# Designing a nanobody against YtrA

The target is the HTH-type transcriptional repressor YtrA from Actinomycetota.

Target sequence: MAELGDWVRVDPHAARPLFDQLRTQIIAGIRDGQLTPGTRLPTVRELAGQINLAVNTVARAYRELEAAGILETRGRFGTFVARSDPADSAMATAAHTYVSTAKALGVGKGQAMRYVEAAFG

Starting nanobody, numbered sequentially along its chain: QVQLQESGGGLVQAGGSLRLSCVASGRPISSYNNVWFRQAPGKERKFVAAIYGSRTNYAESVKGRFTISRDNAKNTVHLQMNSLKPEDTAVYYCHSYEFRLGEDYWGKGTQVTVSS

Predicted complex (target, then binder):
């Protein structure tokens, strides 16, 4: 997703600060389908270059979006559109715990899936 | 369509406590991401605390003093503010983001003033 410059537009003469304009447009891009969950965003420096904004302006927008759970930073892998449904996050955590238990007991994937099927009844 | 209304602000002595509430009308907001921001006069808006799912996050300057919580039955988000300092003086804004609709909402803010 190196092309936010194609649709992000900020106005330095508007009353709203530039970081807030950027934040709002990233939210709109997620809503409108330009950015899907799990999409990798440009780095702060890359995006600053694409849309000609100060690095600190872009960094602030990313920090606010991350604080709100809209973006997710994955260390050296970069910044991503968060998987947005809290239920999906809870189920992913539960699945990881289940798989860890299965591995600890020597249960293979096939048998692990059969236990899940049985639990649904 | 969704409206957020903050309350619980006021004047308090340093070291005191306040509890802010953000009541939502329209759609449930307490099931998704809810954030408190604050803005001091002449300063840019700053993150304070967030709650989403079972996770919370806090600005370093408020860790250990502020607690965010959510009452889903009342569609309300709370911010408990203890050990208040003059530096906490600001207008506090409630923010909500709904994943399914891709919409965010802001309250109008509530003033918190902490005197020496």
């Amino acid at each position: 997703m190196a092309e936010l410059g194609d649709w992000v537009r900020v106005d330095p003469h508007a009353a709203r600060p530039l970081f807030d304009q950027l934040r709002t447009q990233i939210i709109a891009g997620i809503r409108d389908g330009q950015l899907t969950p799990g999409t990798r965003l440009p780095t702060v420096r890359e995006l600053a270059g694409q849309i000609n904004l100060a690095v600190n302006t872009v960094a602030r927008a990313y920090r606010e979006l991350e604080a709100a759970g809209i973006l997710e930073t994955r260390g050296r892998f970069g910044t991503f559109v968060a998987r947005s449904d809290p239920a999906d996050s809870a189920m992913a955590t539960a699945a990881h715990t289940y798989v860890s238990t299965a591995k600890a007991l020597g249960v293979g994937k096939g048998q692990a899936m059969r236990y899940v099927e049985a639990a649904f009844g | 369509q969704v409206q957020l209304q903050e309350s619980g602000g006021g004047l308090v002595q340093a070291g005191g406590s306040l509890r802010l509430s953000c009541v939502a009308s329209g759609r449930p907001i307490s099931s998704y991401n809810n954030v408190w921001f604050r803005q001091a006069p002449g300063k840019e808006r700053k993150f304070v605390a967030a709650i989403y799912g079972s996770r919370t996050n806090y600005a370093e300057s408020v860790k250990g003093r502020f607690t965010i919580s959510r009452d889903n039955a009342k569609n309300t988000v709370h911010l408990q503010m203890n050990s208040l300092k003059p530096e906490d003086t600001a207008v506090y804004y409630c923010h909500s983001y709904e994943f399914r609709l891709g919409e965010d909402y802001w309250g109008k803010g509530t003033q918190v003033t902490v005197s020496s």

All structures and binding changes here are computed predictions, not laboratory measurements.

## Candidate 1: D104E

Q: Binder D104, in CDR3, forms a salt bridge with target R23 and rests against target I27. Is predicted binding lower or higher after D104E?

A: Higher, so this becomes the current lead. E104 keeps the salt bridge but loses the I27 contact. Its extra methylene may let the carboxylate meet R23 more comfortably.

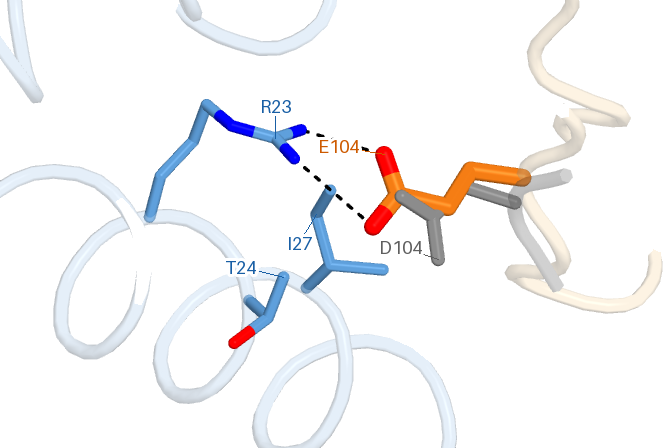
D104E, with the old side chain in gray, the new one in orange and target R23, T24 and I27 in blue. Each close-up shows one of several predicted models, with close polar atoms joined by dashes; the description keeps to bonds found in a majority of the models.

## Candidate 2: Y97M

Q: Binder Y97, in CDR3, lies against target I70. Does Y97M improve the binder?

A: It appears not; predicted binding worsens. M97 reaches target I27 and I70, and binder N57 gains a backbone hydrogen bond to target A67. However, binder F99 leaves target D85 and P86, and binder R100 loses its salt bridge to D85. The ring may help position the rest of CDR3.

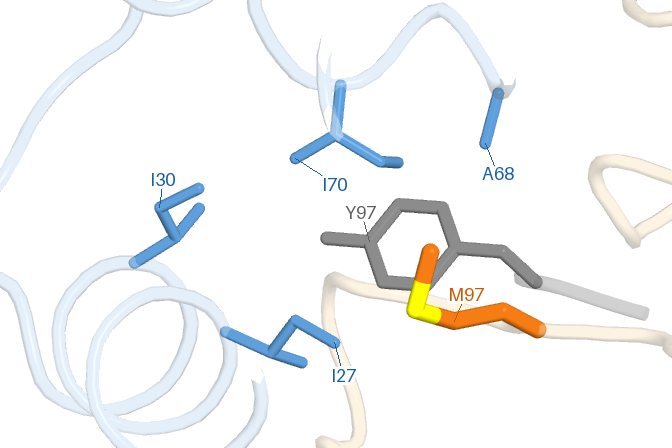
Y97M beside target I27, I30, A68 and I70.

## Candidate 3: Y97S

Q: Y97S replaces the same ring on target I70 with a small polar side chain. How does it compare with the current lead?

A: It is predicted to underperform. S97 only grazes I70, and the binder shifts, moving its F99 from target S84, D85 and P86 to I30 and I70. The loop seems to rearrange to fill the vacated space.

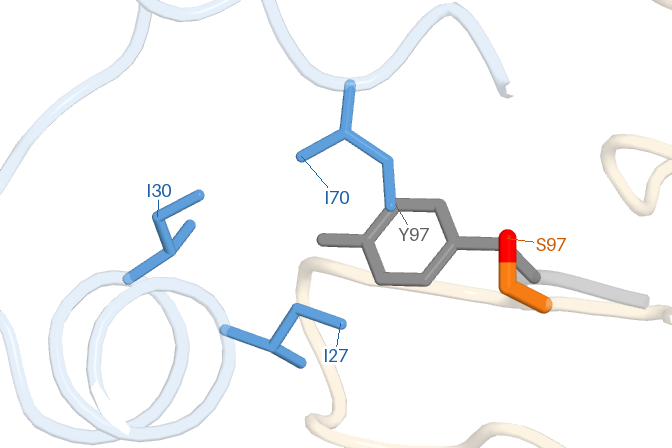
Y97S with target I27, I30 and I70.

## Candidate 4: S30K

Q: Binder S30, in CDR1, makes no lasting contact with the target. Which way does S30K shift affinity?

A: Neither way; predicted affinity is about the same, and the lead stays. K30 also finds no partner, which probably explains the tolerance. Elsewhere, binder E104 gains contact with target I27, while binder F99 loses target P86.

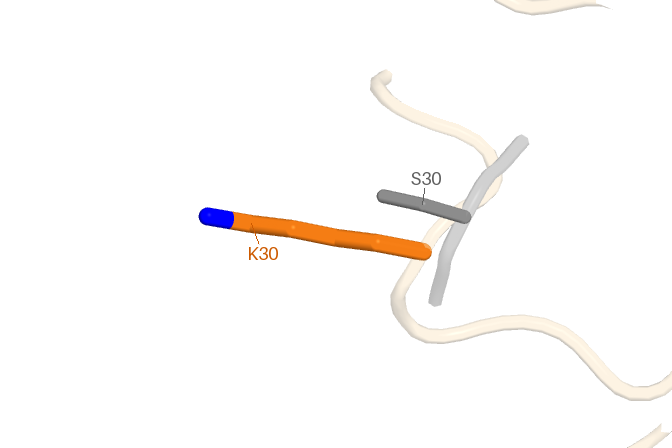
S30K, with no target residue near enough to draw.

## Candidate 5: A50Y

Q: Binder A50, in CDR2, just brushes target A67. Is A50Y an upgrade?

A: No, a large predicted downgrade, with no reliable placement on the target. Tyrosine may be too bulky to fit this close to the target helix.

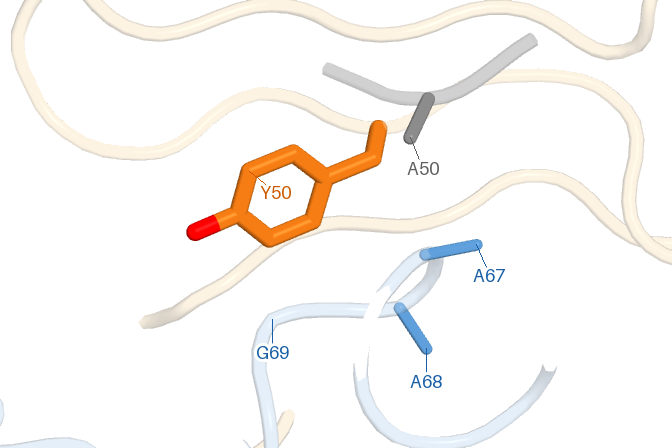
A50Y near target A67, A68 and G69.

## Candidate 6: E104W

Q: Binder E104 pairs with target R23. Is predicted binding lower or higher after E104W?

A: Much lower, and no convincing binding arrangement emerges. Tryptophan removes the negative charge and adds bulk, and either could be responsible.

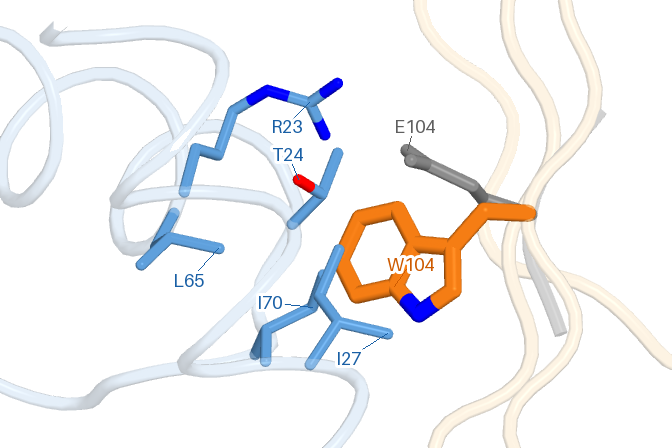
E104W overlaid on the lead's pose, with target R23, T24, I27, L65 and I70.

## Candidate 7: G102L

Q: Binder G102, in CDR3, lightly touches target I27 and R31. Does G102L improve the binder?

A: It appears not; modelled binding worsens, although L102 settles against target I30 and R31. These contacts do not explain the loss. The loop may need glycine's backbone freedom.

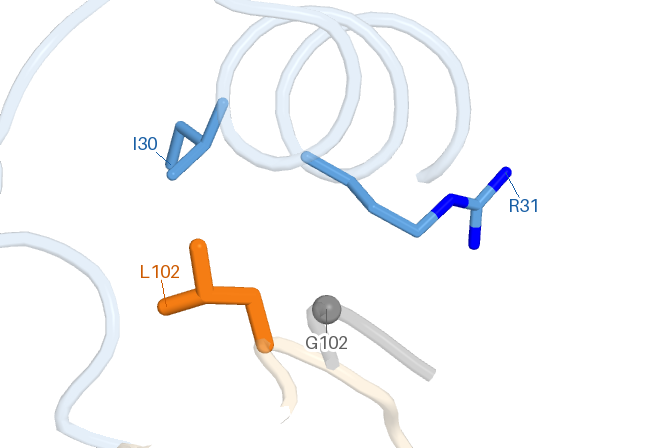
G102L beside target I30 and R31.

## Candidate 8: G102D

Q: G102D puts an acid at that same spot near target I27 and R31. How does it compare with the current lead?

A: It is predicted to underperform badly, and its position on the target is uncertain. A nearby opposite charge does not guarantee a useful salt bridge. Both leucine and aspartate do worse, suggesting that glycine's size or flexibility matters.

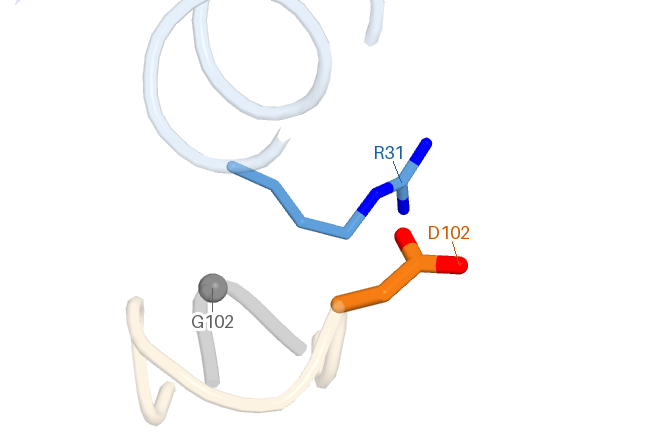
G102D overlaid on the lead's pose, with target R31.

## Candidate 9: E103R

Q: Binder E103, in CDR3, has no consistent target partner. Which way does E103R shift affinity?

A: Upward; predicted affinity rises, and E103R joins D104E in the lead. R103 grazes target R31, and binder E104 regains target I27. Charge pairing cannot explain a benefit from bringing two arginines together, but the loop may sit better.

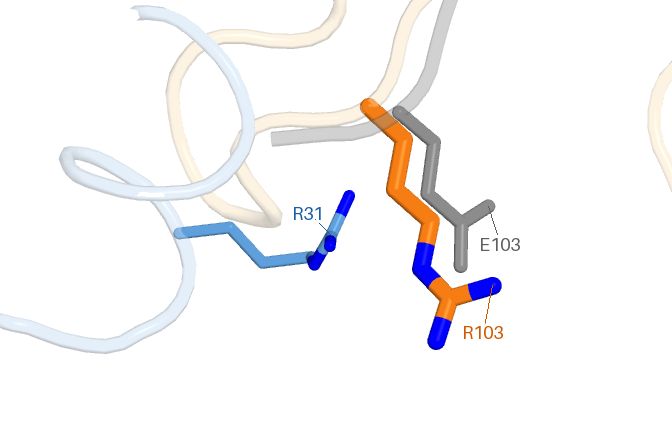
E103R near target R31.

## Candidate 10: Y52N, F99Y, L101K

Q: Binder Y52, in CDR2, rests on target A68 and G69. In CDR3, F99 contacts target P37 and A82 through P86, while L101 skims target R31. Is combining Y52N, F99Y and L101K an upgrade?

A: Yes, a predicted upgrade, and all three mutations enter the lead. N52 hydrogen-bonds to the backbone of target S84 and touches P86. Y99 hydrogen-bonds to the backbone of target G69 while lying along S84 through P86. K101 remains peripheral, and binder R100 loses some packing against target D85. The new hydrogen bonds plausibly help, but no mutation can be credited alone.

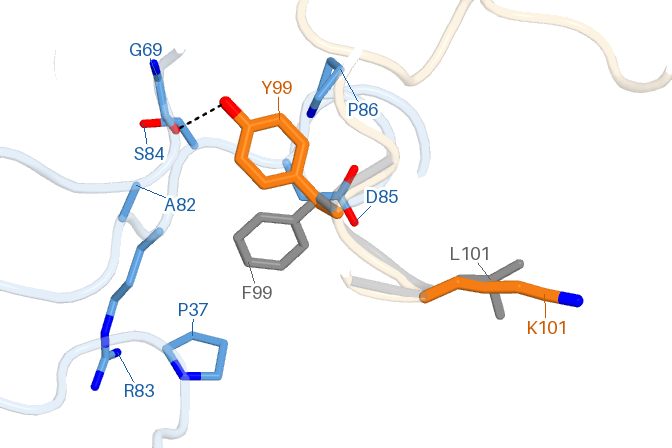
F99Y and L101K with target P37, G69 and A82 through P86.

## Candidate 11: N33Y, R100P, G102R

Q: Binder N33, in CDR1, hydrogen-bonds to the backbone of target A68. In CDR3, R100 forms salt bridges with target D85 and D88, and G102 brushes target I27 and R31. Do N33Y, R100P and G102R improve the binder?

A: It appears not; predicted binding worsens sharply, leaving no dependable pose. Lost polar contacts, added bulk and a stiffer loop could each contribute.

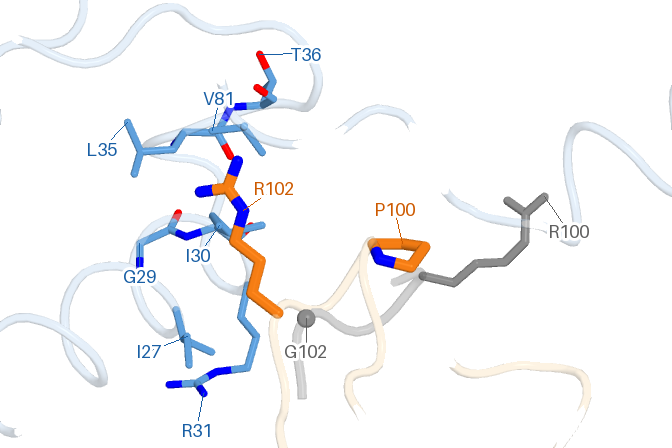
G102R and R100P overlaid on the lead's pose, with target residues including I27, I30 and R31.

## Candidate 12: Y99L

Q: Binder Y99 bonds to target G69 and covers S84 through P86. How does Y99L compare with the current lead?

A: It is predicted to fall far short. L99 touches target A82 and S84 but cannot make the hydrogen bond, and binder R103 leaves target R31. New contacts from binder N33 to target G69 and binder Y97 to target I27 do not compensate. Leucine probably lacks the ring's reach and flat surface.

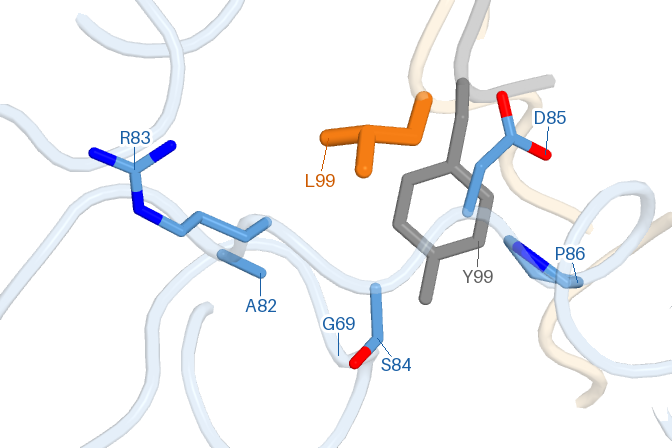
Y99L with target G69 and A82 through P86.

## Candidate 13: S31L

Q: Binder S31, in CDR1, touches target A87. Which way does S31L shift affinity?

A: Neither way; computed affinity is essentially unchanged, and the mutation is not kept. L31 still meets A87, and binder R100 adds packing against target D85. This position seems to have room for a larger side chain without rewarding it.

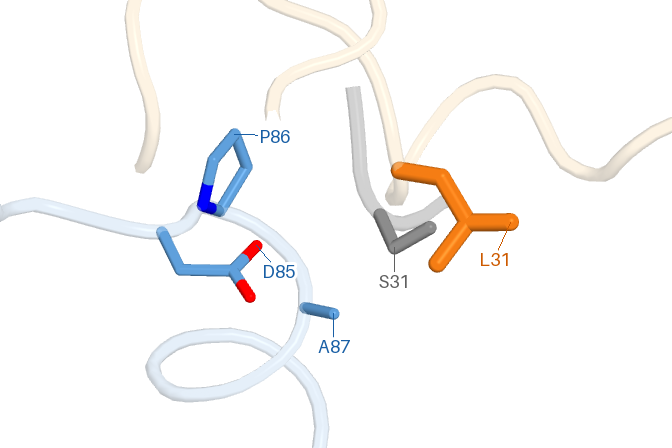
S31L beside target D85, P86 and A87.

## Candidate 14: Y99I

Q: Y99I puts a beta-branched side chain where the binder's tyrosine spans target G69 and S84 through P86. Is it an upgrade?

A: No, a large predicted downgrade. I99 retains only D85 and P86, although binder N33 picks up a hydrogen bond to the G69 backbone. As with leucine, hydrophobicity alone seems insufficient.

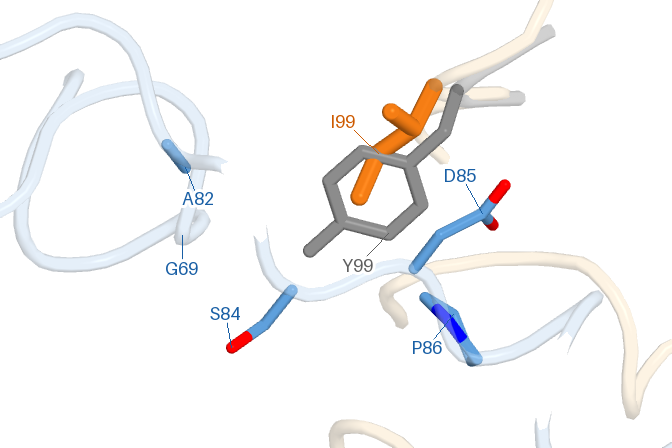
Y99I with target G69, A82, S84, D85 and P86.

## Candidate 15: S31R, Y97F, Y99F

Q: Binder S31 meets target A87, binder Y97 meets target I70, and binder Y99 bonds to target G69. Is predicted binding lower or higher after S31R, Y97F and Y99F?

A: Lower. The binder's new arginine only skims target D85 and P86. F97 keeps I70, while F99 lies on target A82 and S84 through P86 without the hydrogen bond. That missing bond may matter, but the mutations' effects cannot be separated.

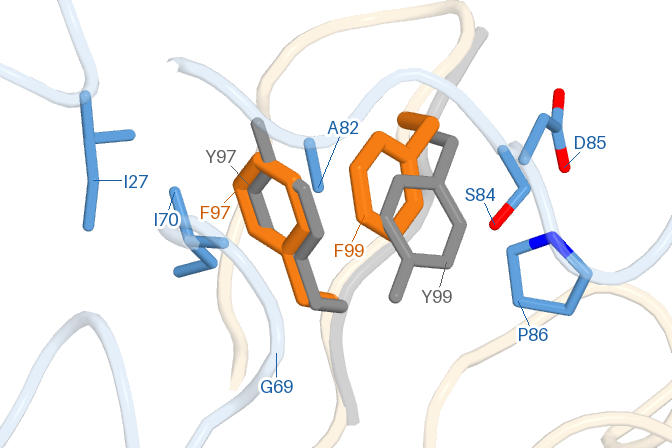
Y99F and Y97F with target residues including G69, I70 and S84 through P86.

## Candidate 16: S30G, Y99F, E104L

Q: Binder S30 grazes target P86, binder Y99 bonds to target G69, and binder E104 contacts target R23 and I27. Do S30G, Y99F and E104L improve the binder?

A: It appears not; predicted binding is much worse, with no trustworthy pose. Removing both the hydroxyl that reaches G69 and the charge that pairs with R23 is a plausible cause.

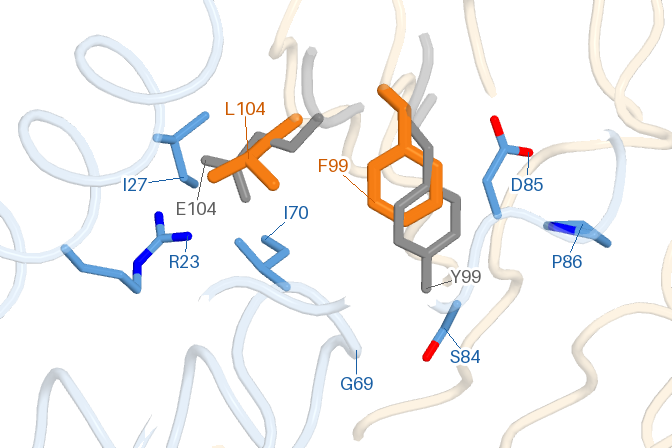
Y99F and E104L overlaid on the lead's pose, with target residues including R23, I27 and G69.

## Candidate 17: R100I

Q: Binder R100 pairs with target D85 and D88. How does R100I compare with the current lead?

A: It is predicted to underperform. I100 scarcely reaches target A92, and binder Y99 loses contact with D85. This acidic patch probably prefers a positive partner to a hydrocarbon.

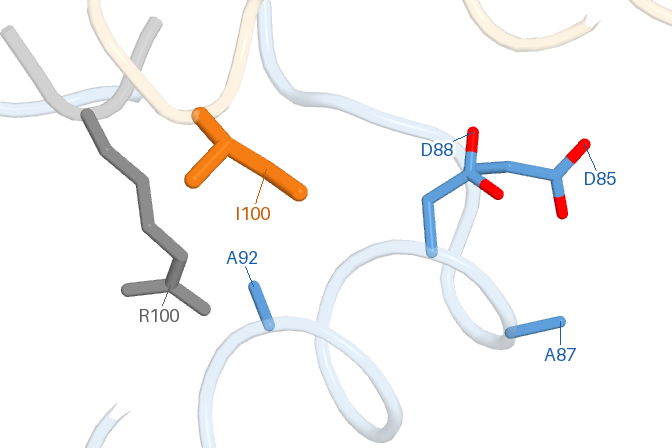
R100I near target D85, A87, D88 and A92.

## Candidate 18: Y97S, K101L, R103E

Q: Binder Y97 rests on target I70. Binder K101 brushes target R31, and binder R103 lies against it. Which way do Y97S, K101L and R103E shift affinity?

A: Steeply downward in the prediction, and the binder cannot be placed reliably. Y97S is unfavorable alone in an earlier lead, and R103E reverses a gain, so their costs may accumulate.

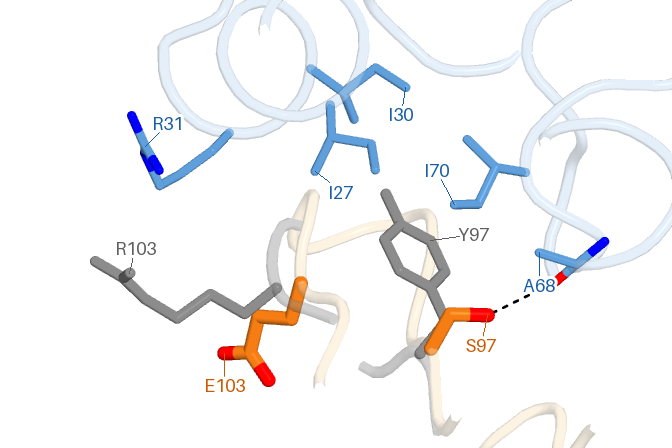
Y97S and R103E with target I27, I30, R31, A68 and I70.

## Candidate 19: Y99S, K101W, E104Q

Q: Binder Y99 spans target G69 and S84 through P86, binder K101 skims target R31, and binder E104 engages target R23 and I27. Is combining Y99S, K101W and E104Q an upgrade?

A: No, a large predicted downgrade. The binder adopts a different pose, in which S99 has no stable contact and Q104 touches target P37. W101 covers target I30, P37 and A82 through P86, hydrogen-bonding to the A82 backbone. Even this broad contact apparently cannot replace the lost tyrosine and salt bridge.

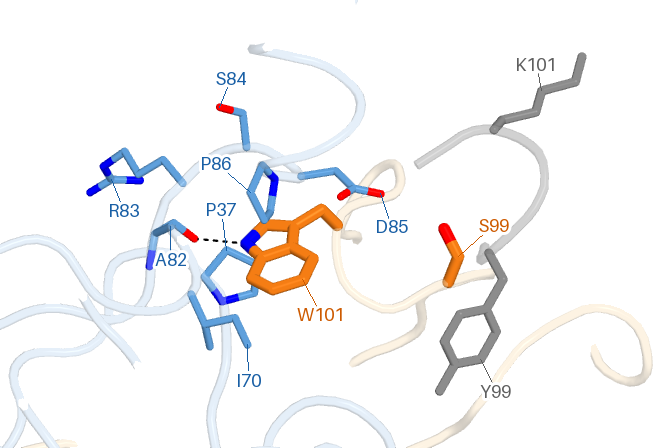
K101W and Y99S, with the lead overlaid on the candidate's pose, near target P37, I70 and A82 through P86.

## The final design

Candidate 10 is the best overall, carrying Y52N, F99Y, L101K, E103R and D104E. Its predicted binding is far better than the starting nanobody's, with moderate confidence in the modelled interface.

Final sequence: QVQLQESGGGLVQAGGSLRLSCVASGRPISSYNNVWFRQAPGKERKFVAAINGSRTNYAESVKGRFTISRDNAKNTVHLQMNSLKPEDTAVYYCHSYEYRKGREYWGKGTQVTVSS

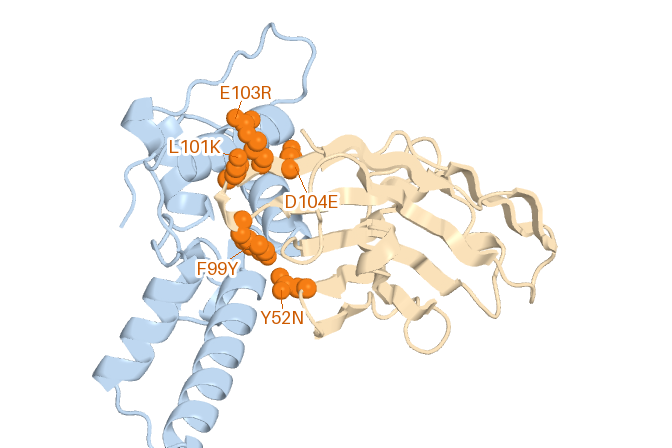
The final complex, with the target in pale blue, the binder in pale orange and the mutated side chains as orange spheres.

## What YtrA wants from a binder

The predictions favor a CDR3 with two tyrosines and well-placed charges. Binder Y97 covers target I70, while binder Y99 lies along target S84 through P86 and bonds to the G69 backbone. Glutamate at binder position 104 suits target R23, and arginine at 100 suits target D85 and D88. Glycine is favored at binder position 102 and arginine at 103, for less certain reasons.

Outside CDR3, the binder's N33 and N52 offer hydrogen bonds to the target backbone. Its hydrophobic V35, F37 and F47 cover target A67 and A68. Binder E44 pairs with target R60 and R63, and binder R45 with target D20 and E64. None of these binder positions is tested alone.

The predictions disfavor nonaromatic replacements at binder positions 97 and 99, loss of charge at 100 or 104, and added bulk at 50 or 102. Positions 30 and 31 tolerate the single mutations tried but gain nothing clear from them.